The target is a META domain-containing protein from Aquimarina sp. RZ0.

Target sequence: MKHLFLLFIAIVLFNNCNSTKAANSKNDEGSTQSEPEGTYLVTTLYGADVSELKVTMTFDNKNKTVSGYSGCNTYSCSYEQLEGGSVTFGIPNASKRMCLENTKVEKTFFKALSNSKKNSAKELGYIFKNTDDEPILDTKKIQ

Starting nanobody, numbered sequentially along its chain: QVQLQESGGGLVQAGGSLRLSCAASGNIDDTYFMGWYRQAPGKEREFVAAILLGSIISYADSVKGRFTISRDNAKNTVYLQMNSLKPEDTAVYYCASDFLEYWGQGTQVTVSS

All structures and effects described here come from computational predictions of the binding interface, not from measurements.

## Mutant 1

What happens when the binder takes T to S at position 31, Y to S at position 32 and F to H at position 99?

Together, the mutations are predicted to be harmless, and the starting design remains the parent. In CDR1, S32 gives up the tyrosine's contact with target K104 and hydrogen bond to K107, while S31 now reaches K104. In CDR3, H99 keeps the phenylalanine's contacts with target Y46, T108 and K111, adding hydrogen bonds to Y46 and, through backbone, N115. Gains may offset losses.

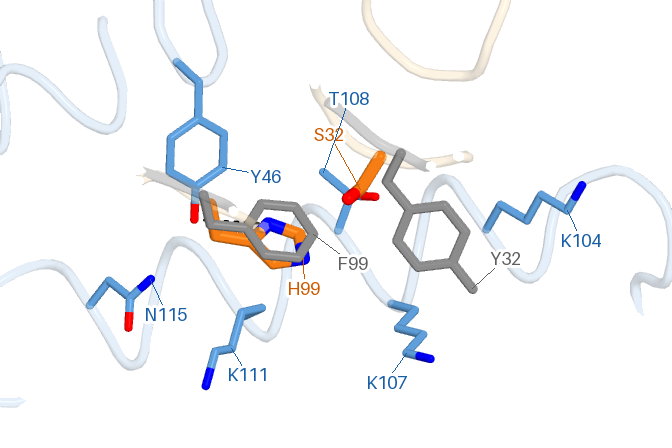
F to H at position 99 and Y to S at position 32 near target Y46, K104 and K111, with old side chains gray, new ones orange and target residues blue. Here and below, any dashes link polar atoms that lie close in one sampled model; the text follows the consensus of the predictions, so the two can differ.

## Mutant 2

How does F to G at position 33, in CDR1, affect the design?

Predicted binding is weaker, so the parent stays. Binder F33 rests against target Y46, and the mutant cannot be placed reliably on the target. Glycine has no side chain, so losing the ring-to-ring contact is a likely cause.

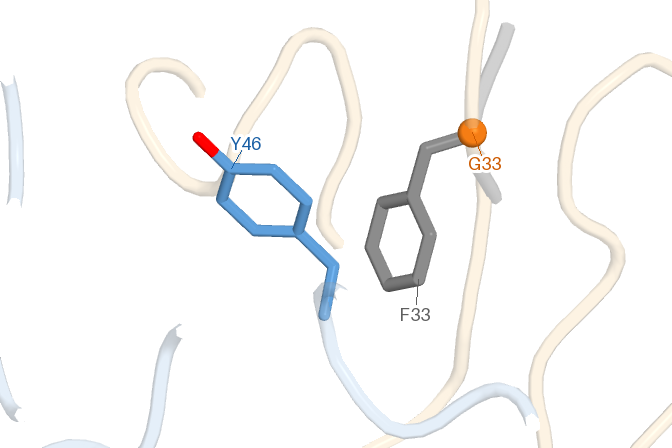
F to G at position 33, beside target Y46.

## Mutant 3

What does L to F at position 52, in CDR2, do?

It is predicted to be harmful and is dropped. Binder L52 lies against target A48, but with phenylalanine the model finds no dependable arrangement of the complex. This spot may need leucine's particular shape.

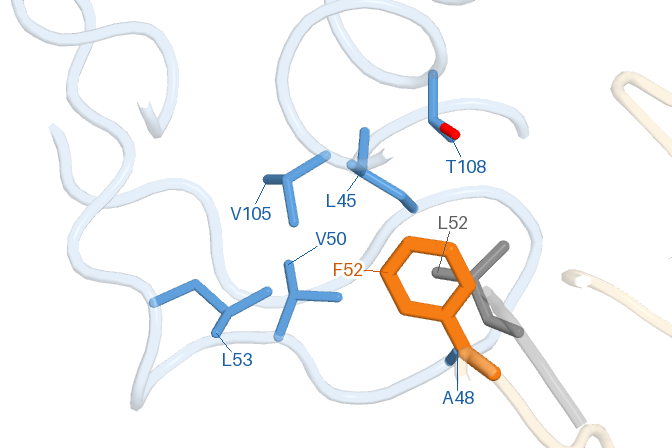
L to F at position 52, near target L45, A48 and V50.

## Mutant 4

What comes of T to L at position 31, F to Y at position 33 and L to V at position 53?

Predicted binding is weaker, and the parent is kept. In the parent, T31 has no lasting target contact, F33 meets target Y46, and the binder's L53 meets target K104 and V105. The mutant's placement is uncertain, and no single mutation can be blamed.

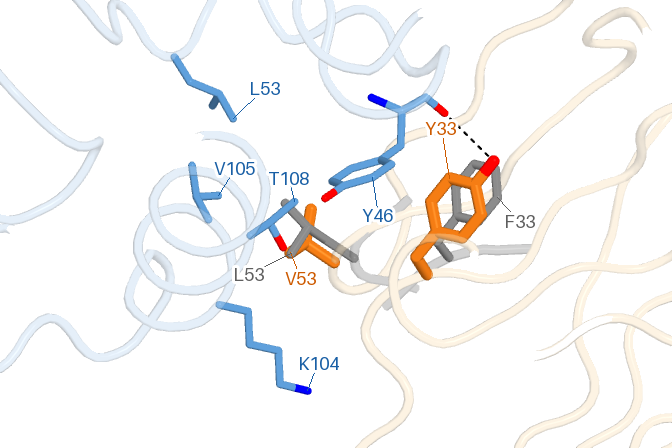
L to V at position 53 and F to Y at position 33, near target Y46, K104 and V105.

## Mutant 5

How does the binder fare with Y to D at position 32, F to D at position 99 and E to K at position 101?

The set is predicted to be harmless but no improvement, so it is not adopted. D32 replaces the tyrosine's contacts with a salt bridge to target K104. D99 loses target T108 but touches N115, hydrogen-bonds to Y46 and forms a salt bridge with K111, as binder D98 now does too. Position 101 has no steady contact either way. Charge pairing with the target's lysines may compensate for the missing rings.

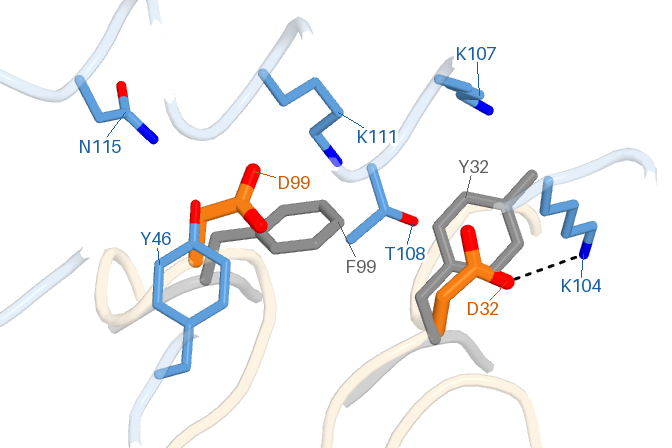
F to D at position 99 and Y to D at position 32, near target Y46, K104 and K111.

## Mutant 6

What is the effect of I to L at position 56, S to V at position 58 and F to L at position 99?

The combination is predicted to be harmful, leaving the parent in place. The parent's I56 grazes target D49 and L53, its S58 meets A48, and its F99 meets Y46, T108 and K111. The mutant has no trustworthy modelled position, so its contacts cannot reveal the cause.

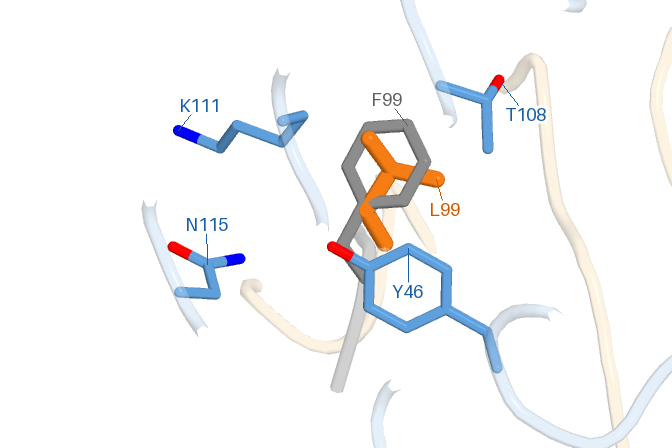
F to L at position 99, near target Y46, T108 and K111.

## Mutant 7

How does L to M at position 52 turn out?

Predicted binding is weaker, and leucine stays. Methionine is hydrophobic and similar in size, but unbranched and more flexible, and the complex becomes uncertain. As with phenylalanine, hydrophobicity alone seems insufficient to replace leucine beside target A48.

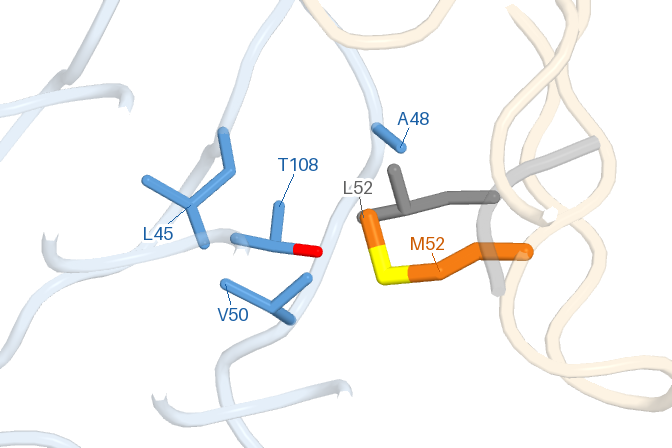
L to M at position 52, near target L45, A48 and V50.

## Mutant 8

What does L to F at position 53, in CDR2, bring?

It is predicted to be helpful, and this mutant becomes the parent. Binder F53 keeps the leucine's contacts with target K104 and V105 and also reaches the target's L53 and T108. Framework F47 gains contact with target A48. The broad ring probably covers more of this helical surface, including the lysine's nonpolar stem.

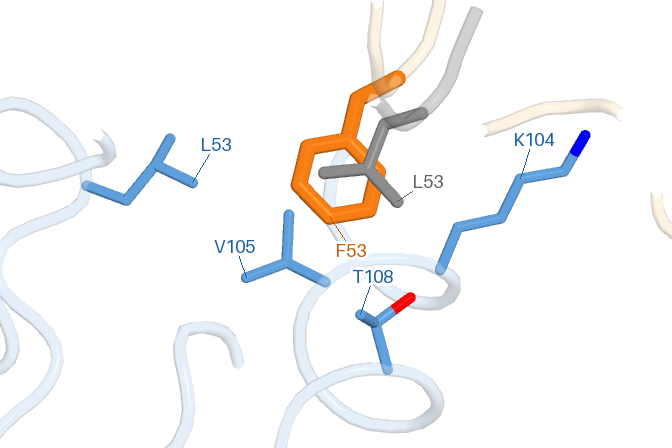
L to F at position 53, among target L53, K104, V105 and T108.

## Mutant 9

What follows from I to V at position 56, S to Q at position 58 and F to Y at position 99?

Predicted binding is much weaker, so the parent stands. In the parent, I56 touches target L53, S58 touches A48 and D49 and hydrogen-bonds to the D49 backbone, and F99 still meets Y46, T108 and K111. The mutant cannot be positioned with confidence, and the three effects cannot be separated.

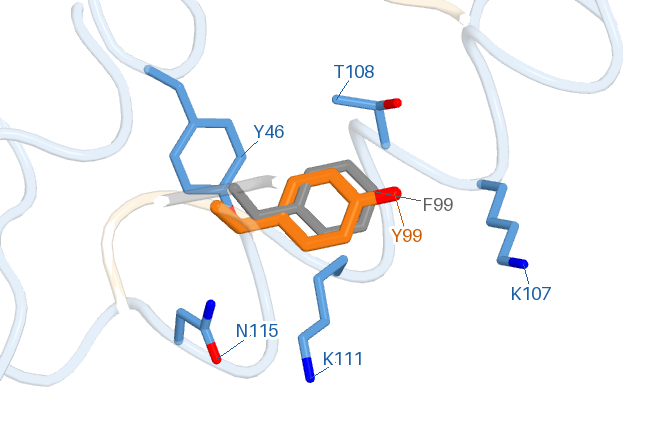
F to Y at position 99, near target Y46, T108 and K111.

## Mutant 10

What happens with F to R at position 33?

This mutation is predicted to be very harmful and is discarded. The parent's F33 lies against target Y46 and A48, whereas the mutant has no reliable fit. A flexible, charged arginine is probably a poor substitute for a nonpolar ring here.

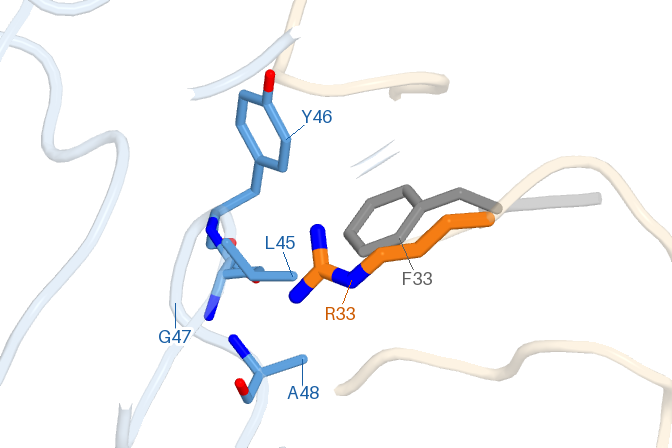
F to R at position 33 near target Y46 and A48, with the mutant laid onto the parent's pose.

## Mutant 11

What is the result of I to T at position 28, in CDR1?

It is predicted to be harmless, and the parent is unchanged. Neither side chain makes lasting contact with the target, which probably explains why the added polarity matters little.

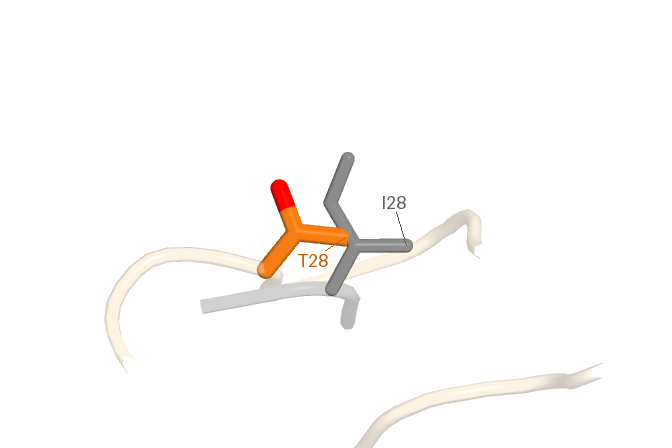
I to T at position 28, with no target residue close enough to draw.

## Mutant 12

How does A to L at position 50, in CDR2, play out?

Predicted binding is much weaker, and alanine is retained. Binder A50 only brushes target A48, while L50 presses against it. However, binder F47 loses A48, and binder F53 loses target L53. The larger side chain may wedge the surfaces apart.

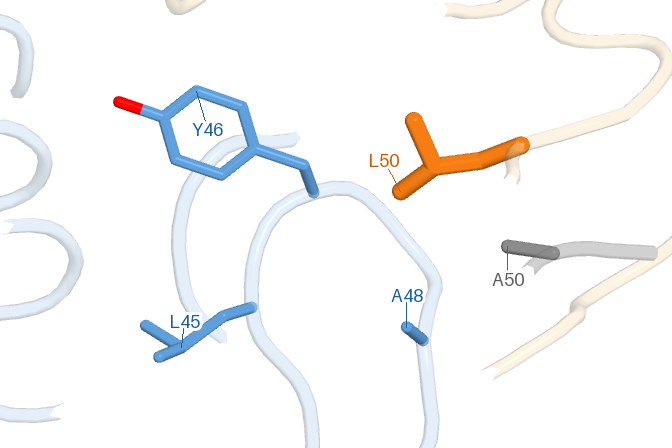
A to L at position 50, near target L45, Y46 and A48.

## Mutant 13

What do I to T at position 28, M to S at position 34 and S to W at position 58 do together?

They are predicted to be helpful, and all three pass into the new parent. Positions 28 and 34 have no steady target contact before or after. In CDR2, W58 gives up the serine's contacts with target D49, keeps A48 and adds L45, V50 and T108, a largely nonpolar patch suited to a big ring.

The binder also shifts. Its L52 reaches target T108, F53 reaches K107, and S55 hydrogen-bonds to K104. Meanwhile, Y32 leaves target K104, and F53 leaves target L53 and V105. Tryptophan is a plausible driver, especially as the position 28 mutation was neutral alone, but its effect cannot be separated from that of S34.

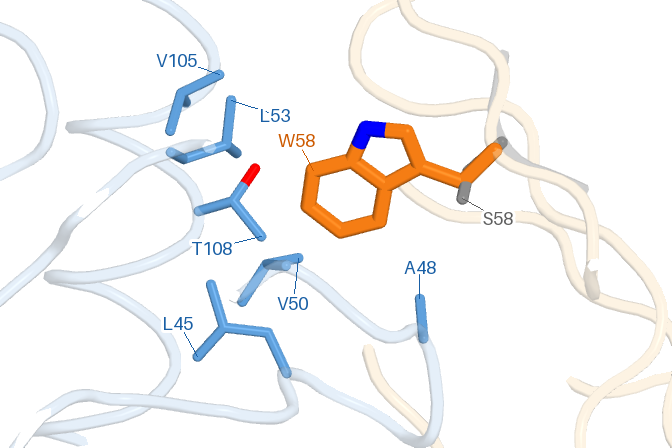
S to W at position 58 near target L45, A48, V50 and T108, with the old binder laid onto the new pose.

## Mutant 14

What is the effect of E to K at position 101, in CDR3?

Predicted binding is much stronger, making this mutant the parent. Neither residue holds a steady contact with the target, so contacts do not explain the gain. The same mutation was part of the neutral fifth mutant, which suggests that its benefit depends on the surrounding sequence.

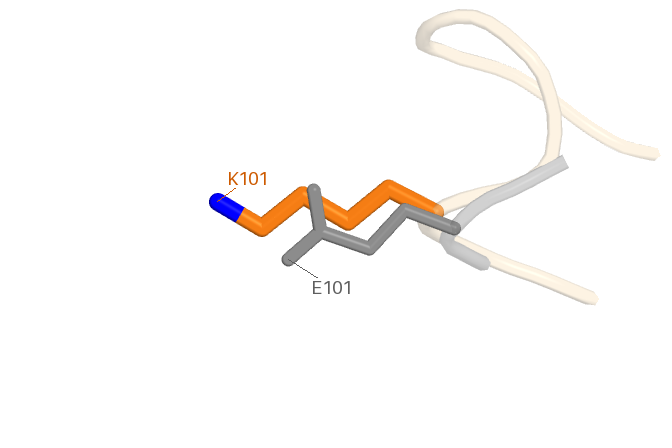
E to K at position 101, with no target residue close enough to draw.

## Mutant 15

What comes of F to D at position 33, L to I at position 52 and F to L at position 53?

The trio is predicted to be very harmful, and the parent is kept. D33 loses target Y46, I52 only skims Y46 and T108, and the binder's L53 retains K107 but not K104 or T108. Binder I56, W58 and F99 gain target K107, V105 and N115, respectively, but I56 loses V105, W58 loses L45, and S55 no longer hydrogen-bonds to K104. Poorer packing probably contributes, though each mutation's share is unknown.

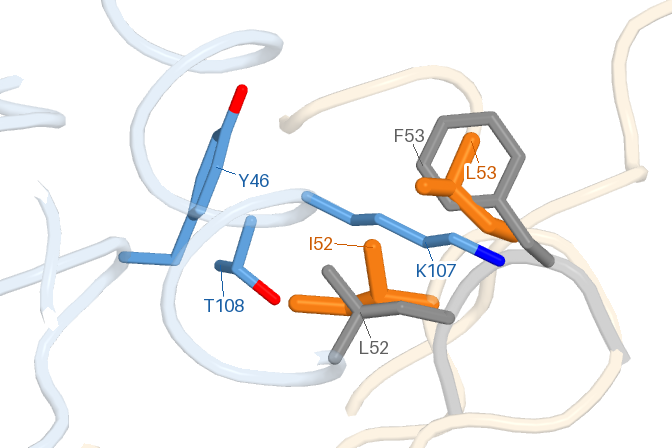
F to L at position 53 and L to I at position 52 near target Y46, K107 and T108, with the old binder laid onto the new pose.

## What this target wants

The best design overall is mutant 14, with a confidently modelled interface and much stronger predicted binding than the start. It carries T28, S34, F53, W58 and K101.

Final sequence: QVQLQESGGGLVQAGGSLRLSCAASGNTDDTYFSGWYRQAPGKEREFVAAILFGSIIWYADSVKGRFTISRDNAKNTVYLQMNSLKPEDTAVYYCASDFLKYWGQGTQVTVSS

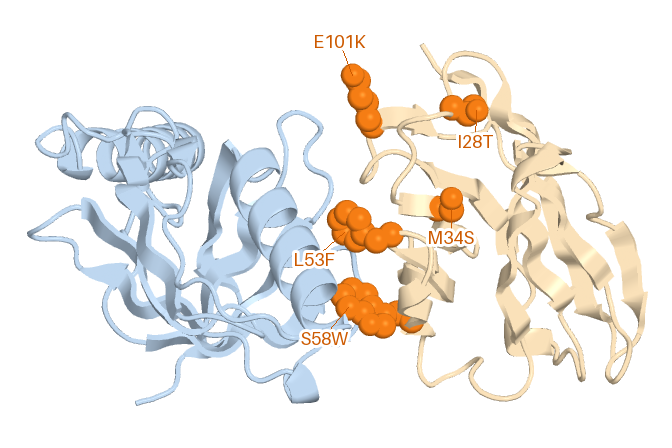
The whole final complex, with the target pale blue, the binder pale orange and side chains that differ from the start as orange spheres.

The predictions favor nonpolar side chains around target Y46, supplied by binder F33, F99 and L100. From the framework, Y37 hydrogen-bonds to the target's Y46 backbone, F47 covers G47 and A48, and W103 hydrogen-bonds to E134. In CDR2, they favor leucine at 52 against target T108, phenylalanine at 53 along K104, K107 and T108, and, on less direct evidence, tryptophan at 58 over L45, A48 and V50. Binder S55 adds a hydrogen bond to target K104, and I56 lies against K104 and V105.

Lysine is favored at 101 in this background, for reasons the contacts do not show. Position 28 tolerates threonine, and 32 and 99 accept certain polar or acidic residues in combination. The predictions argue against replacing F33 or L52, enlarging A50 to leucine, or assuming that a similar or larger hydrophobic residue will fit.